Side-chain swaps in a minibinder against a Zoogloea tautomerase family protein

The starting design is an 87-residue minibinder that rests mainly by its fourth helix on a tautomerase family protein from Zoogloea. All structures and binding outcomes described here are computed, and none is measured.

Target sequence: MPYLKLAYASPTAVATADLAARLTDLTVELLGKKRELTVVAIEPLPVSGWFVGGAALEAGESGAVLEIRITEGTNTKAQKAAFIRAAFDALAAALPGLNPASYVTLHEPPADAWGYSGKTQEYRFIHSQML

Starting binder sequence: GFFFDLDNPRFRRLLRDFERRLRRRYPGLSIRELREKQRNGELKDDDEPGFFRNFFRDYGQFFDDQEYFQYFLNNLFRYAEEFAARQ

Predicted structure:
Amino acid sequence: MPYLKLAYASPTAVATADLAARLTDLTVELLGKKRELTVVAIEPLPVSGWFVGGAALEAGESGAVLEIRITEGTNTKAQKAAFIRAAFDALAAALPGLNPASYVTLHEPPADAWGYSGKTQEYRFIHSQML
Amino acid sequence: GFFFDLDNPRFRRLLRDFERRLRRRYPGLSIRELREKQRNGELKDDDEPGFFRNFFRDYGQFFDDQEYFQYFLNNLFRYAEEFAARQ
């Protein structure tokens, strides 16, 4: 159900499998999502293409933007705040000299506007009602 | 389906029962105030003997998925507020 996309720039190699596992853990633990449906896609970008305040990253500095999609109305403000804090800390631990202008953003499409395996989330919610 | 349909008399009876139980459990708070607390995470169900899960269970709804539970609870509050506004 949740889809995470990480774009990052790092001057050194990053253990991306470990980072994907960590981001998955946080999504399950803090947002209550199903592990087997949590997708993490990680895109490394060149540091020479990463700009903050109109300036290139400093030597040894990293940048990151993490986007997560979750269905509207399935998480509270407190859960989202906890996820944003923990996700940023995980990025800072994995990326050397992470620039503080690195973002964690939540996109909350309505249940009828997205889904997995060819069905909307609304379809899945409705068909889970009663047996 | 019946679920979340204000034109369905069964659903309206469910909403009256929900409002009645909310007034008993959280005296002095309006449905609007309770919905806002729920949206903010200030109405912690795990500090209660499972009030909202018990309500759903009494109406034949069971959730083993937290995301499904939260989606249904958010909608239940939304319709309860709309229903109360029509009174």
């Amino acid at each position: 159900m949740p889809y995470l996309k990480l774009a990052y720039a790092s001057p050194t190699a990053v253990a991306t499998a470990d980072l994907a596992a960590r981001l998955t853990d946080l999504t399950v633990e803090l947002l209550g999502k199903k592990r087997e449906l949590t997708v993490v896609a990680i895109e490394p970008l060149p540091v020479s293409g990463w700009f903050v305040g109109g300036a290139a990253l400093e030597a040894g500095e990293s940048g990151a933007v993490l986007e997560i999609r979750i269905t509207e109305g399935t998480n509270t403000k407190a859960q989202k705040a906890a996820f944003i804090r923990a996700a940023f800390d995980a990025l800072a631990a994995a990326l050397p000299g992470l620039n503080p202008a690195s973002y964690v953003t939540l996109h909350e499409p309505p249940a009828d506007a997205w889904g997995y395996s060819g069905k909307t989330q609304e379809y899945r919610f409705i068909h889970s009602q009663m047996l | 389906g019946f679920f979340f349909d204000l034109d369905n008399p069964r659903f309206r009876r469910l909403l009256r029962d929900f409002e009645r139980r909310l007034r008993r459990r959280y005296p002095g708070l309006s449905i609007r105030e309770l919905r806002e607390k729920q949206r903010n995470g200030e109405l912690k169900d795990d500090d209660e003997p499972g009030f909202f899960r018990n309500f759903f269970r009494d109406y034949g709804q069971f959730f083993d998925d937290q995301e499904y539970f939260q989606y249904f609870l958010n909608n239940l509050f939304r319709y309860a507020e709309e229903f109360a506004a029509r009174q």

On that helix, binder E67 lies against target M1, K33, T74 and F125 and forms a salt bridge with K33. Binder Y68, Y71 and F72 surround target F125, with Y68 also reaching M1, R124 and S128, Y71 reaching T74 and A111, and F72 reaching Q129. Binder Q70 and N74 touch target T74 and G73, respectively. Outside this helix, binder loop residue D65 pairs with target K34, and R39 in the binder's second helix makes a backbone-to-backbone hydrogen bond with target K77. Each trial applies its swaps to the incumbent, the best design so far, and is judged against it.

Trial 1. With F2->T and F72->Y, predicted affinity rises. Binder Y72 keeps the phenylalanine's contacts with target F125 and Q129 and adds a hydrogen bond to the F125 backbone, while T2, in a loop, only grazes target I126. Binder Q61 and F62 gain hydrogen bonds to target M130 and Q129, and binder F11 meets target L131. A ring that can also donate a hydrogen bond plausibly suits position 72, although neither swap is tested alone. Both are carried forward.

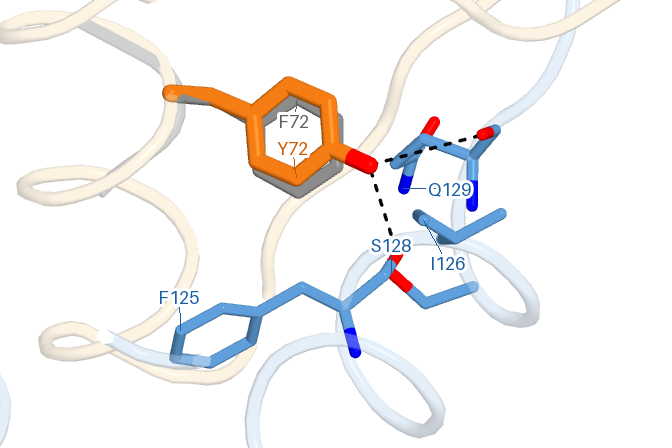
Binder F72->Y beside target F125, I126, S128 and Q129, with the old side chain in gray, the new one in orange and target residues in blue. Throughout, dashed lines are the polar contacts of just the one model drawn; a bond that most other predictions lack is treated as absent in the text.

Trial 2. The swaps E67->F, Y71->G and Y72->S make the modelled interaction much weaker. The variant has no reliable placement on the target, so its contacts cannot be read. It gives up the charge that pairs with target K33 and two rings beside target F125, and any of these losses could be responsible. The incumbent stays.

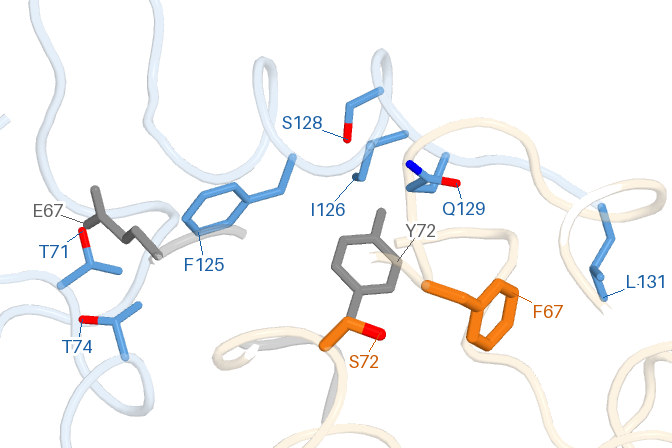
Binder E67->F and Y72->S, with the variant laid onto the earlier design's pose, near target T71, T74, F125, I126, S128, Q129 and L131.

Trial 3. Together, Y71->W, Y72->W and N74->S are predicted to be helpful. Binder W71 retains target T74, A111 and F125 and extends to I126. Binder W72 keeps the hydrogen bond to the target F125 backbone and the contact with Q129, though it no longer packs against F125. Binder S74 adds a hydrogen bond to the target G73 backbone, while binder F11 loses target L131. Broader nonpolar coverage and the new bond may both contribute, and all three swaps enter the incumbent.

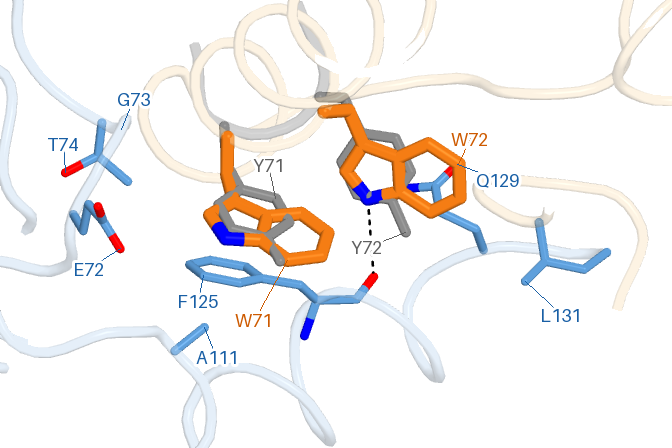
Binder Y71->W and Y72->W among target E72, G73, T74, A111, F125, Q129 and L131.

Trial 4. When G41->D is combined with E67->Y, predicted affinity falls sharply. Binder Y67 covers the same target residues as the glutamate and hydrogen-bonds to target T71 and Q121, but cannot form the salt bridge with K33. In a binder loop, D41 presses on target T76, which glycine only brushed, and binder Y68 loses target R124. The lost charge pair and the lost glycine are both possible causes. Neither swap is kept.

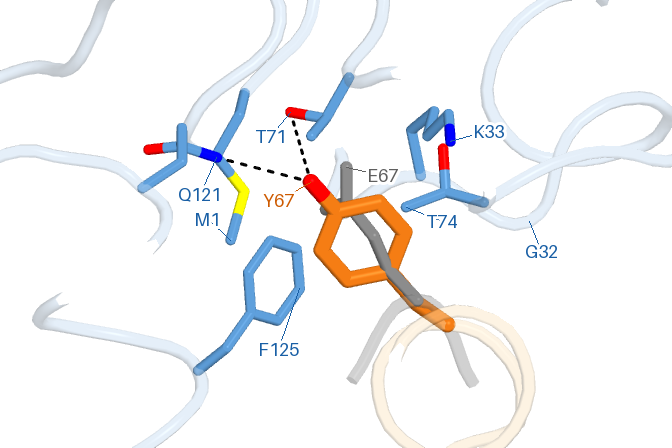
Binder E67->Y with target M1, G32, K33, T71, T74, Q121 and F125.

Trial 5. The pair D65->S and W71->F has a strongly negative predicted effect. Short, neutral serine gives up the salt bridge with target K34 and scarcely reaches that residue. The smaller ring at binder position 71 loses target I126, and binder F62 loses its bond to target Q129. Electrostatic attraction and packing both appear to suffer, in unknown proportions, and the incumbent is retained.

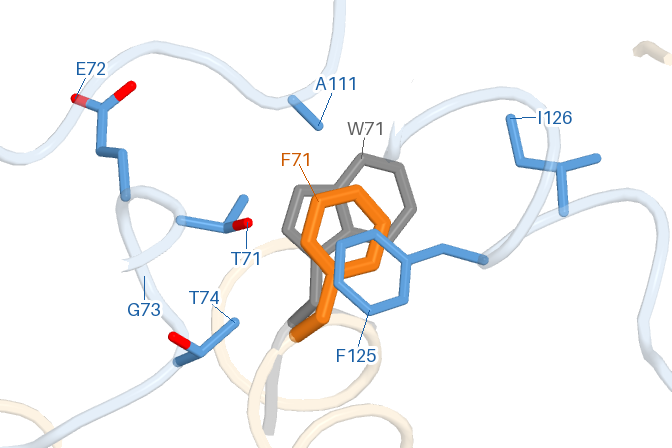
Binder W71->F with target T71, E72, G73, T74, A111, F125 and I126.

Trial 6. With Q61->L alone, the binder is predicted to bind more tightly. In the incumbent, this loop glutamine now only skims target Q129, M130 and L131, whereas leucine settles against Q129. Binder W72 also gains packing against target F125 and I126. A nonpolar side chain here may cover the glutamine's methylene groups and help seat the tryptophan. L61 is carried forward.

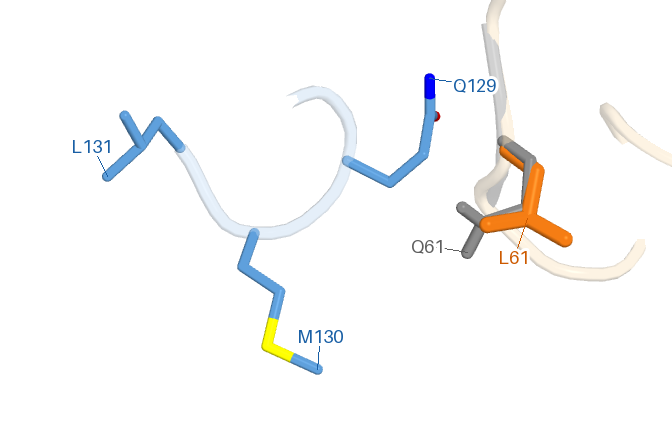
Binder Q61->L beside target Q129, M130 and L131.

Trial 7. After N40->Q, Y68->V and W72->M, the modelled interaction gets weaker. Binder Q40 gains contact with target K77 and a backbone bond with A78. However, binder V68 keeps only target F125, losing R124 and S128, and M72 loses the bond to the F125 backbone and nearly all the tryptophan's packing. Binder F62 and W71 also lose hold of target Q129 and I126, respectively. Removing the two aromatic side chains probably outweighs any gain at position 40, and the variant is dropped.

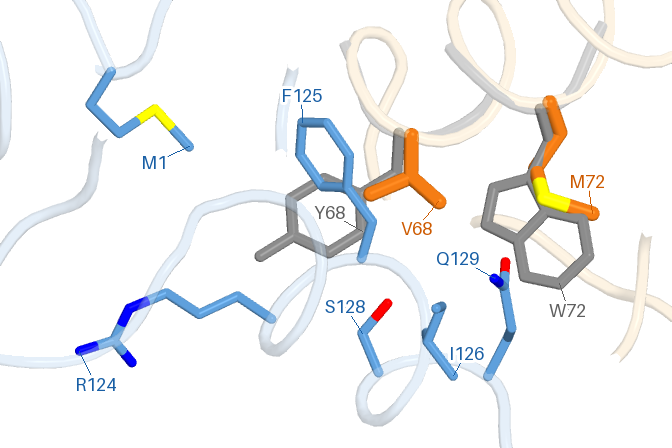
Binder Y68->V and W72->M with target M1, R124, F125, I126, S128 and Q129.

Trial 8. The single swap F63->N is predicted to be harmful. The binder's loop phenylalanine rests on target Q129, whereas asparagine makes only glancing contact with S128 and Q129. The losses spread: binder F62 no longer bonds to target Q129, W71 leaves target I126, and W72 stops packing against target F125. This suggests that the ring supports the surrounding interface, so F63 stays.

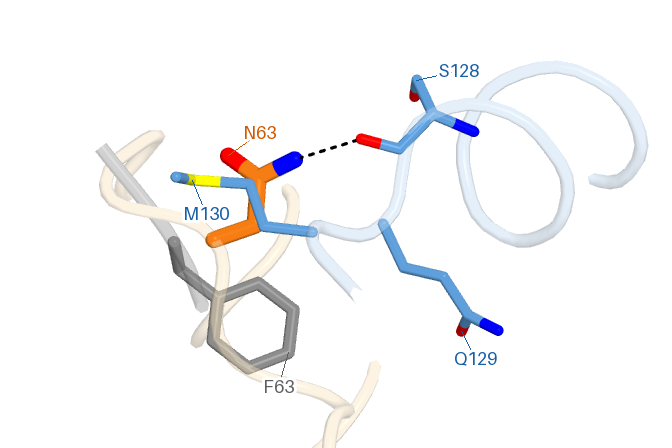
Binder F63->N near target S128, Q129 and M130.

Trial 9. With N40->Y, predicted affinity is essentially unchanged. The asparagine, in the binder's second helix, lightly touches target T76, K77 and A78, and tyrosine lies more fully against K77. Extra side-chain contact at this edge apparently adds little, and the incumbent stands.

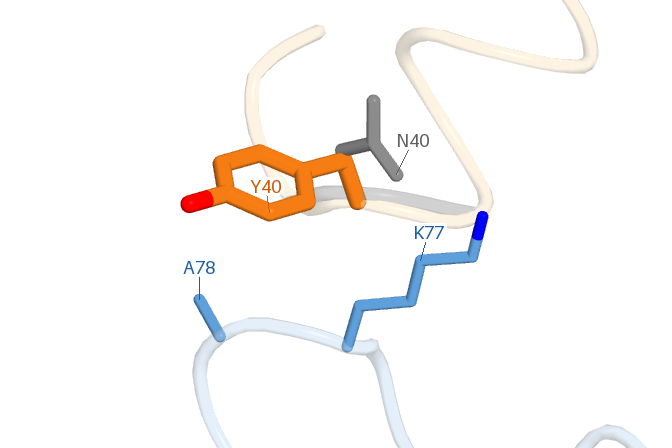
Binder N40->Y beside target K77 and A78.

Trial 10. The combination E67->H, Y68->F and Q70->K is predicted to bind far more weakly. No dependable pose emerges, so the explanation rests on chemistry alone. Histidine removes the negative charge facing target K33, lysine adds a positive charge nearby, and phenylalanine lacks the hydroxyl of binder Y68. An unfavorable charge balance is plausible but unproven. None of the swaps is kept.

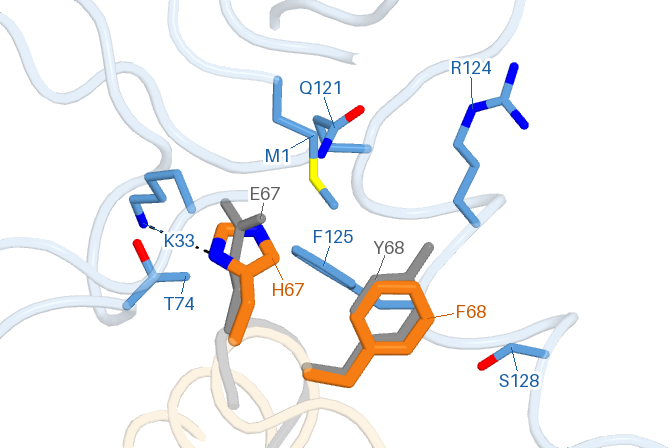
Binder E67->H and Y68->F with target M1, K33, T74, Q121, R124, F125 and S128.

Trial 11. With F3->R, R39->L and F63->I, the predicted effect is negative. Binder R3 loses the phenylalanine's faint contact with target I126. Binder L39 preserves the backbone bond with target K77, and I63 still lies against target Q129. A salt bridge that the incumbent makes between binder E36 and target K77 disappears. These modest changes do not identify a cause, and the incumbent remains.

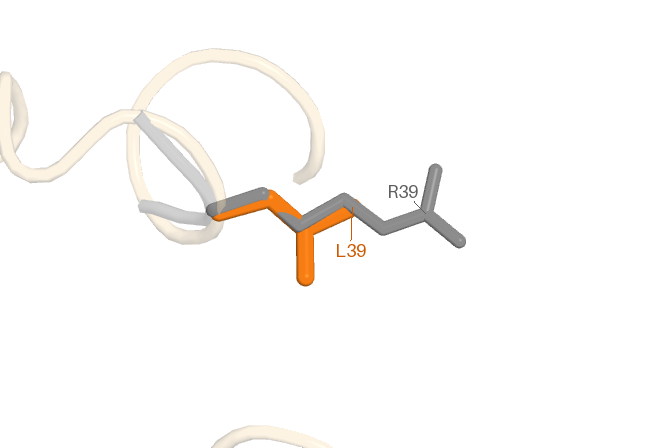
Binder R39->L, with no target residue close enough to be drawn.

Trial 12. Swapping F62->Y and W71->F makes the modelled interaction weaker. Binder Y62 keeps the backbone hydrogen bond to target Q129. The incumbent's W71 spans target T74, A111, E122, F125 and I126, whereas F71 holds only A111 and F125. As in trial 5, the smaller ring seems to cover this patch less well. Both swaps are discarded.

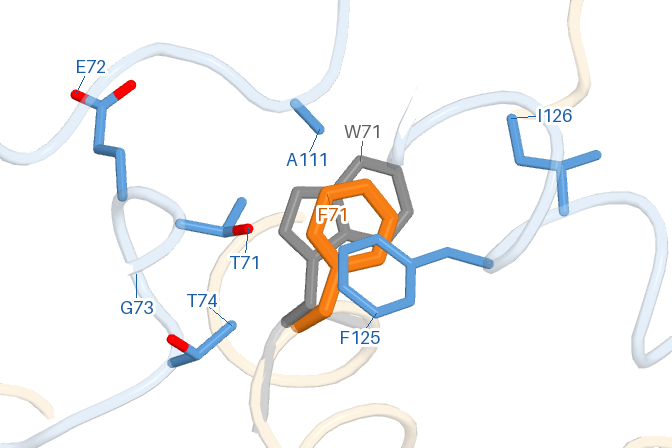
Binder W71->F alongside target T71, E72, G73, T74, A111, F125 and I126.

Trial 13. On introducing E67->Y and S74->A, predicted affinity falls steeply. Binder Y67 hydrogen-bonds to target Q121 but again forfeits the salt bridge with K33. Binder A74 still touches target G73 but has no hydroxyl to bond to its backbone. Binder Y68 and W71 lose target R124 and E122, respectively. Every variant lacking E67 has fared much worse, which suggests that its charge matters, though it is never swapped alone. The incumbent is unchanged.

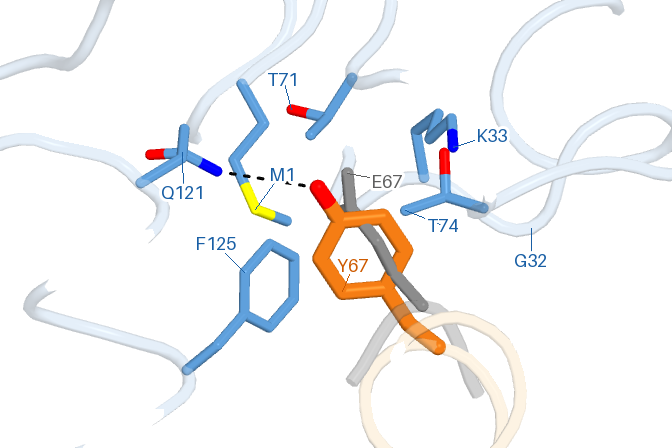
Binder E67->Y among target M1, G32, K33, T71, T74, Q121 and F125.

Trial 14. On its own, F62->Y is predicted to be harmless, with no clear gain. This binder loop residue bonds to target Q129 through the backbone, an interaction that either ring allows. The result points to W71->F as the likely source of the decline in trial 12. The incumbent keeps F62.

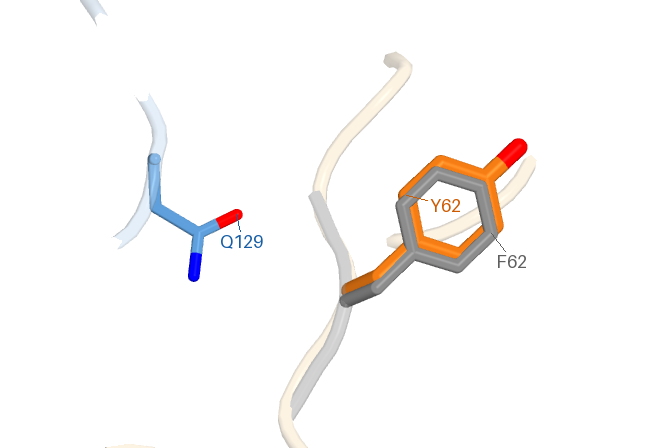
Binder F62->Y next to target Q129.

Trial 15. With G41->H alone, the modelled interaction gets much weaker. Binder H41 lies against target T76, as aspartate did in trial 4, and the added contact does not explain the decline. The binder loop may need a backbone shape that glycine adopts most easily, or there may be too little room for a side chain. Either reading fits both replacements, and G41 stays.

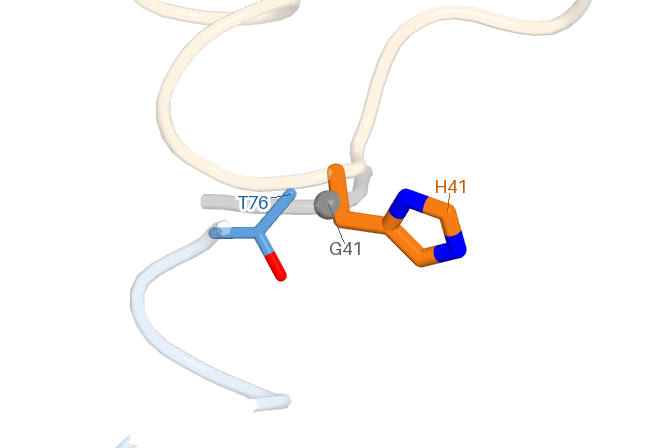
Binder G41->H beside target T76.

Trial 16. The swaps E36->L and N40->T, both in the binder's second helix, have a positive predicted effect. Binder L36 gives up the salt bridge with target K77 and makes no lasting target contact, while T40 forms a backbone-to-backbone hydrogen bond with target A78. The helix may sit better against the target backbone, although Q40 made the same bond in a variant that fared worse, and neither swap is isolated. Both are carried forward.

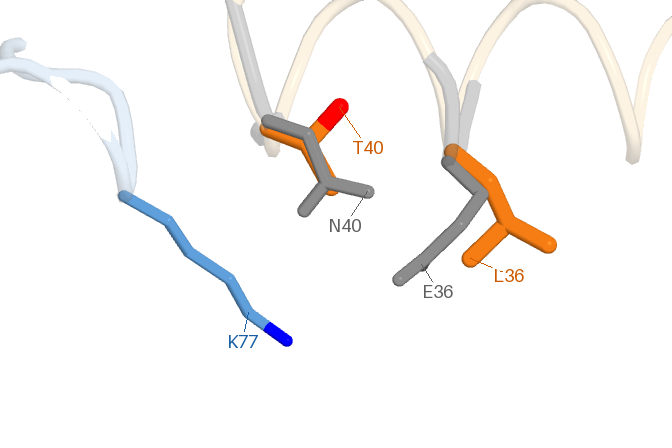
Binder N40->T and E36->L with target K77.

Trial 17. The swap Q70->P is predicted to be very harmful. Proline still touches target T74, but binder Y68 loses target R124 and binder S74 loses its bond to the target G73 backbone. Proline has no amide hydrogen and probably distorts the fourth helix, displacing contacts on either side. The incumbent keeps Q70.

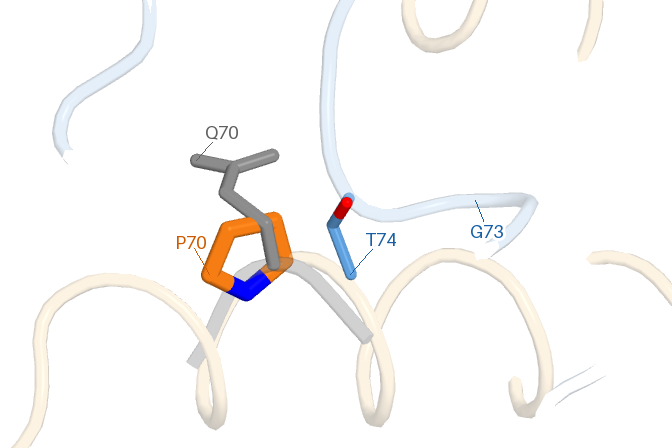
Binder Q70->P beside target G73 and T74.

The best design overall is the one from trial 16, carrying F2->T, E36->L, N40->T, Q61->L, Y71->W, F72->W and N74->S. It is predicted to bind far more tightly than the starting design, and its interface is modelled with confidence.

Final binder sequence: GTFFDLDNPRFRRLLRDFERRLRRRYPGLSIRELRLKQRTGELKDDDEPGFFRNFFRDYGLFFDDQEYFQWWLSNLFRYAEEFAARQ

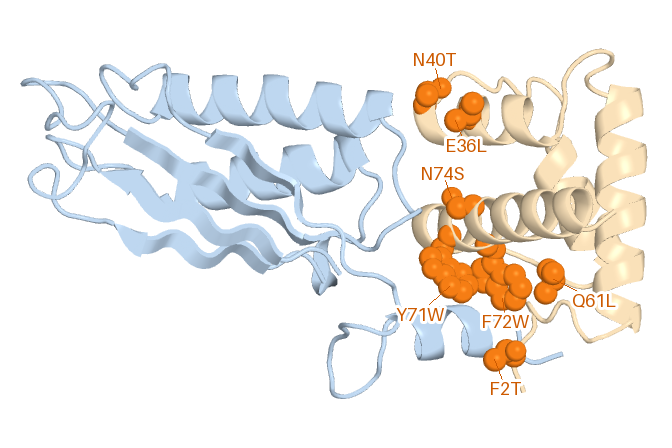
The whole final complex, with the target in pale blue, the binder in pale orange and side chains that differ from the start as orange spheres.

For this target, the predictions favor an unbroken fourth helix that sets large aromatic side chains around target F125. Binder W71 reaches from target T74 and A111 to I126, W72 combines packing with a hydrogen bond to the F125 backbone, and Y68 covers target R124 and S128. Acidic binder residues at 65 and 67 appear to suit target K34 and K33, and a small hydroxyl side chain at 74 can bond to target G73, though these preferences come from combined swaps. Beside target Q129, single swaps favor leucine at binder position 61 and phenylalanine at 63, while 62 accepts phenylalanine or tyrosine. Binder positions 39 and 40 hold target K77 and A78 through the backbone, and the salt bridge from binder position 36 appears dispensable.

The predictions disfavor proline at binder position 70, replacing G41 with histidine and probably aspartate, a small polar residue at 63, smaller side chains in place of the aromatic cluster, and loss of the acidic pair. Added contact alone is a poor guide, since it brings no predicted gain with tyrosine at 40 and accompanies a large predicted loss with histidine at 41.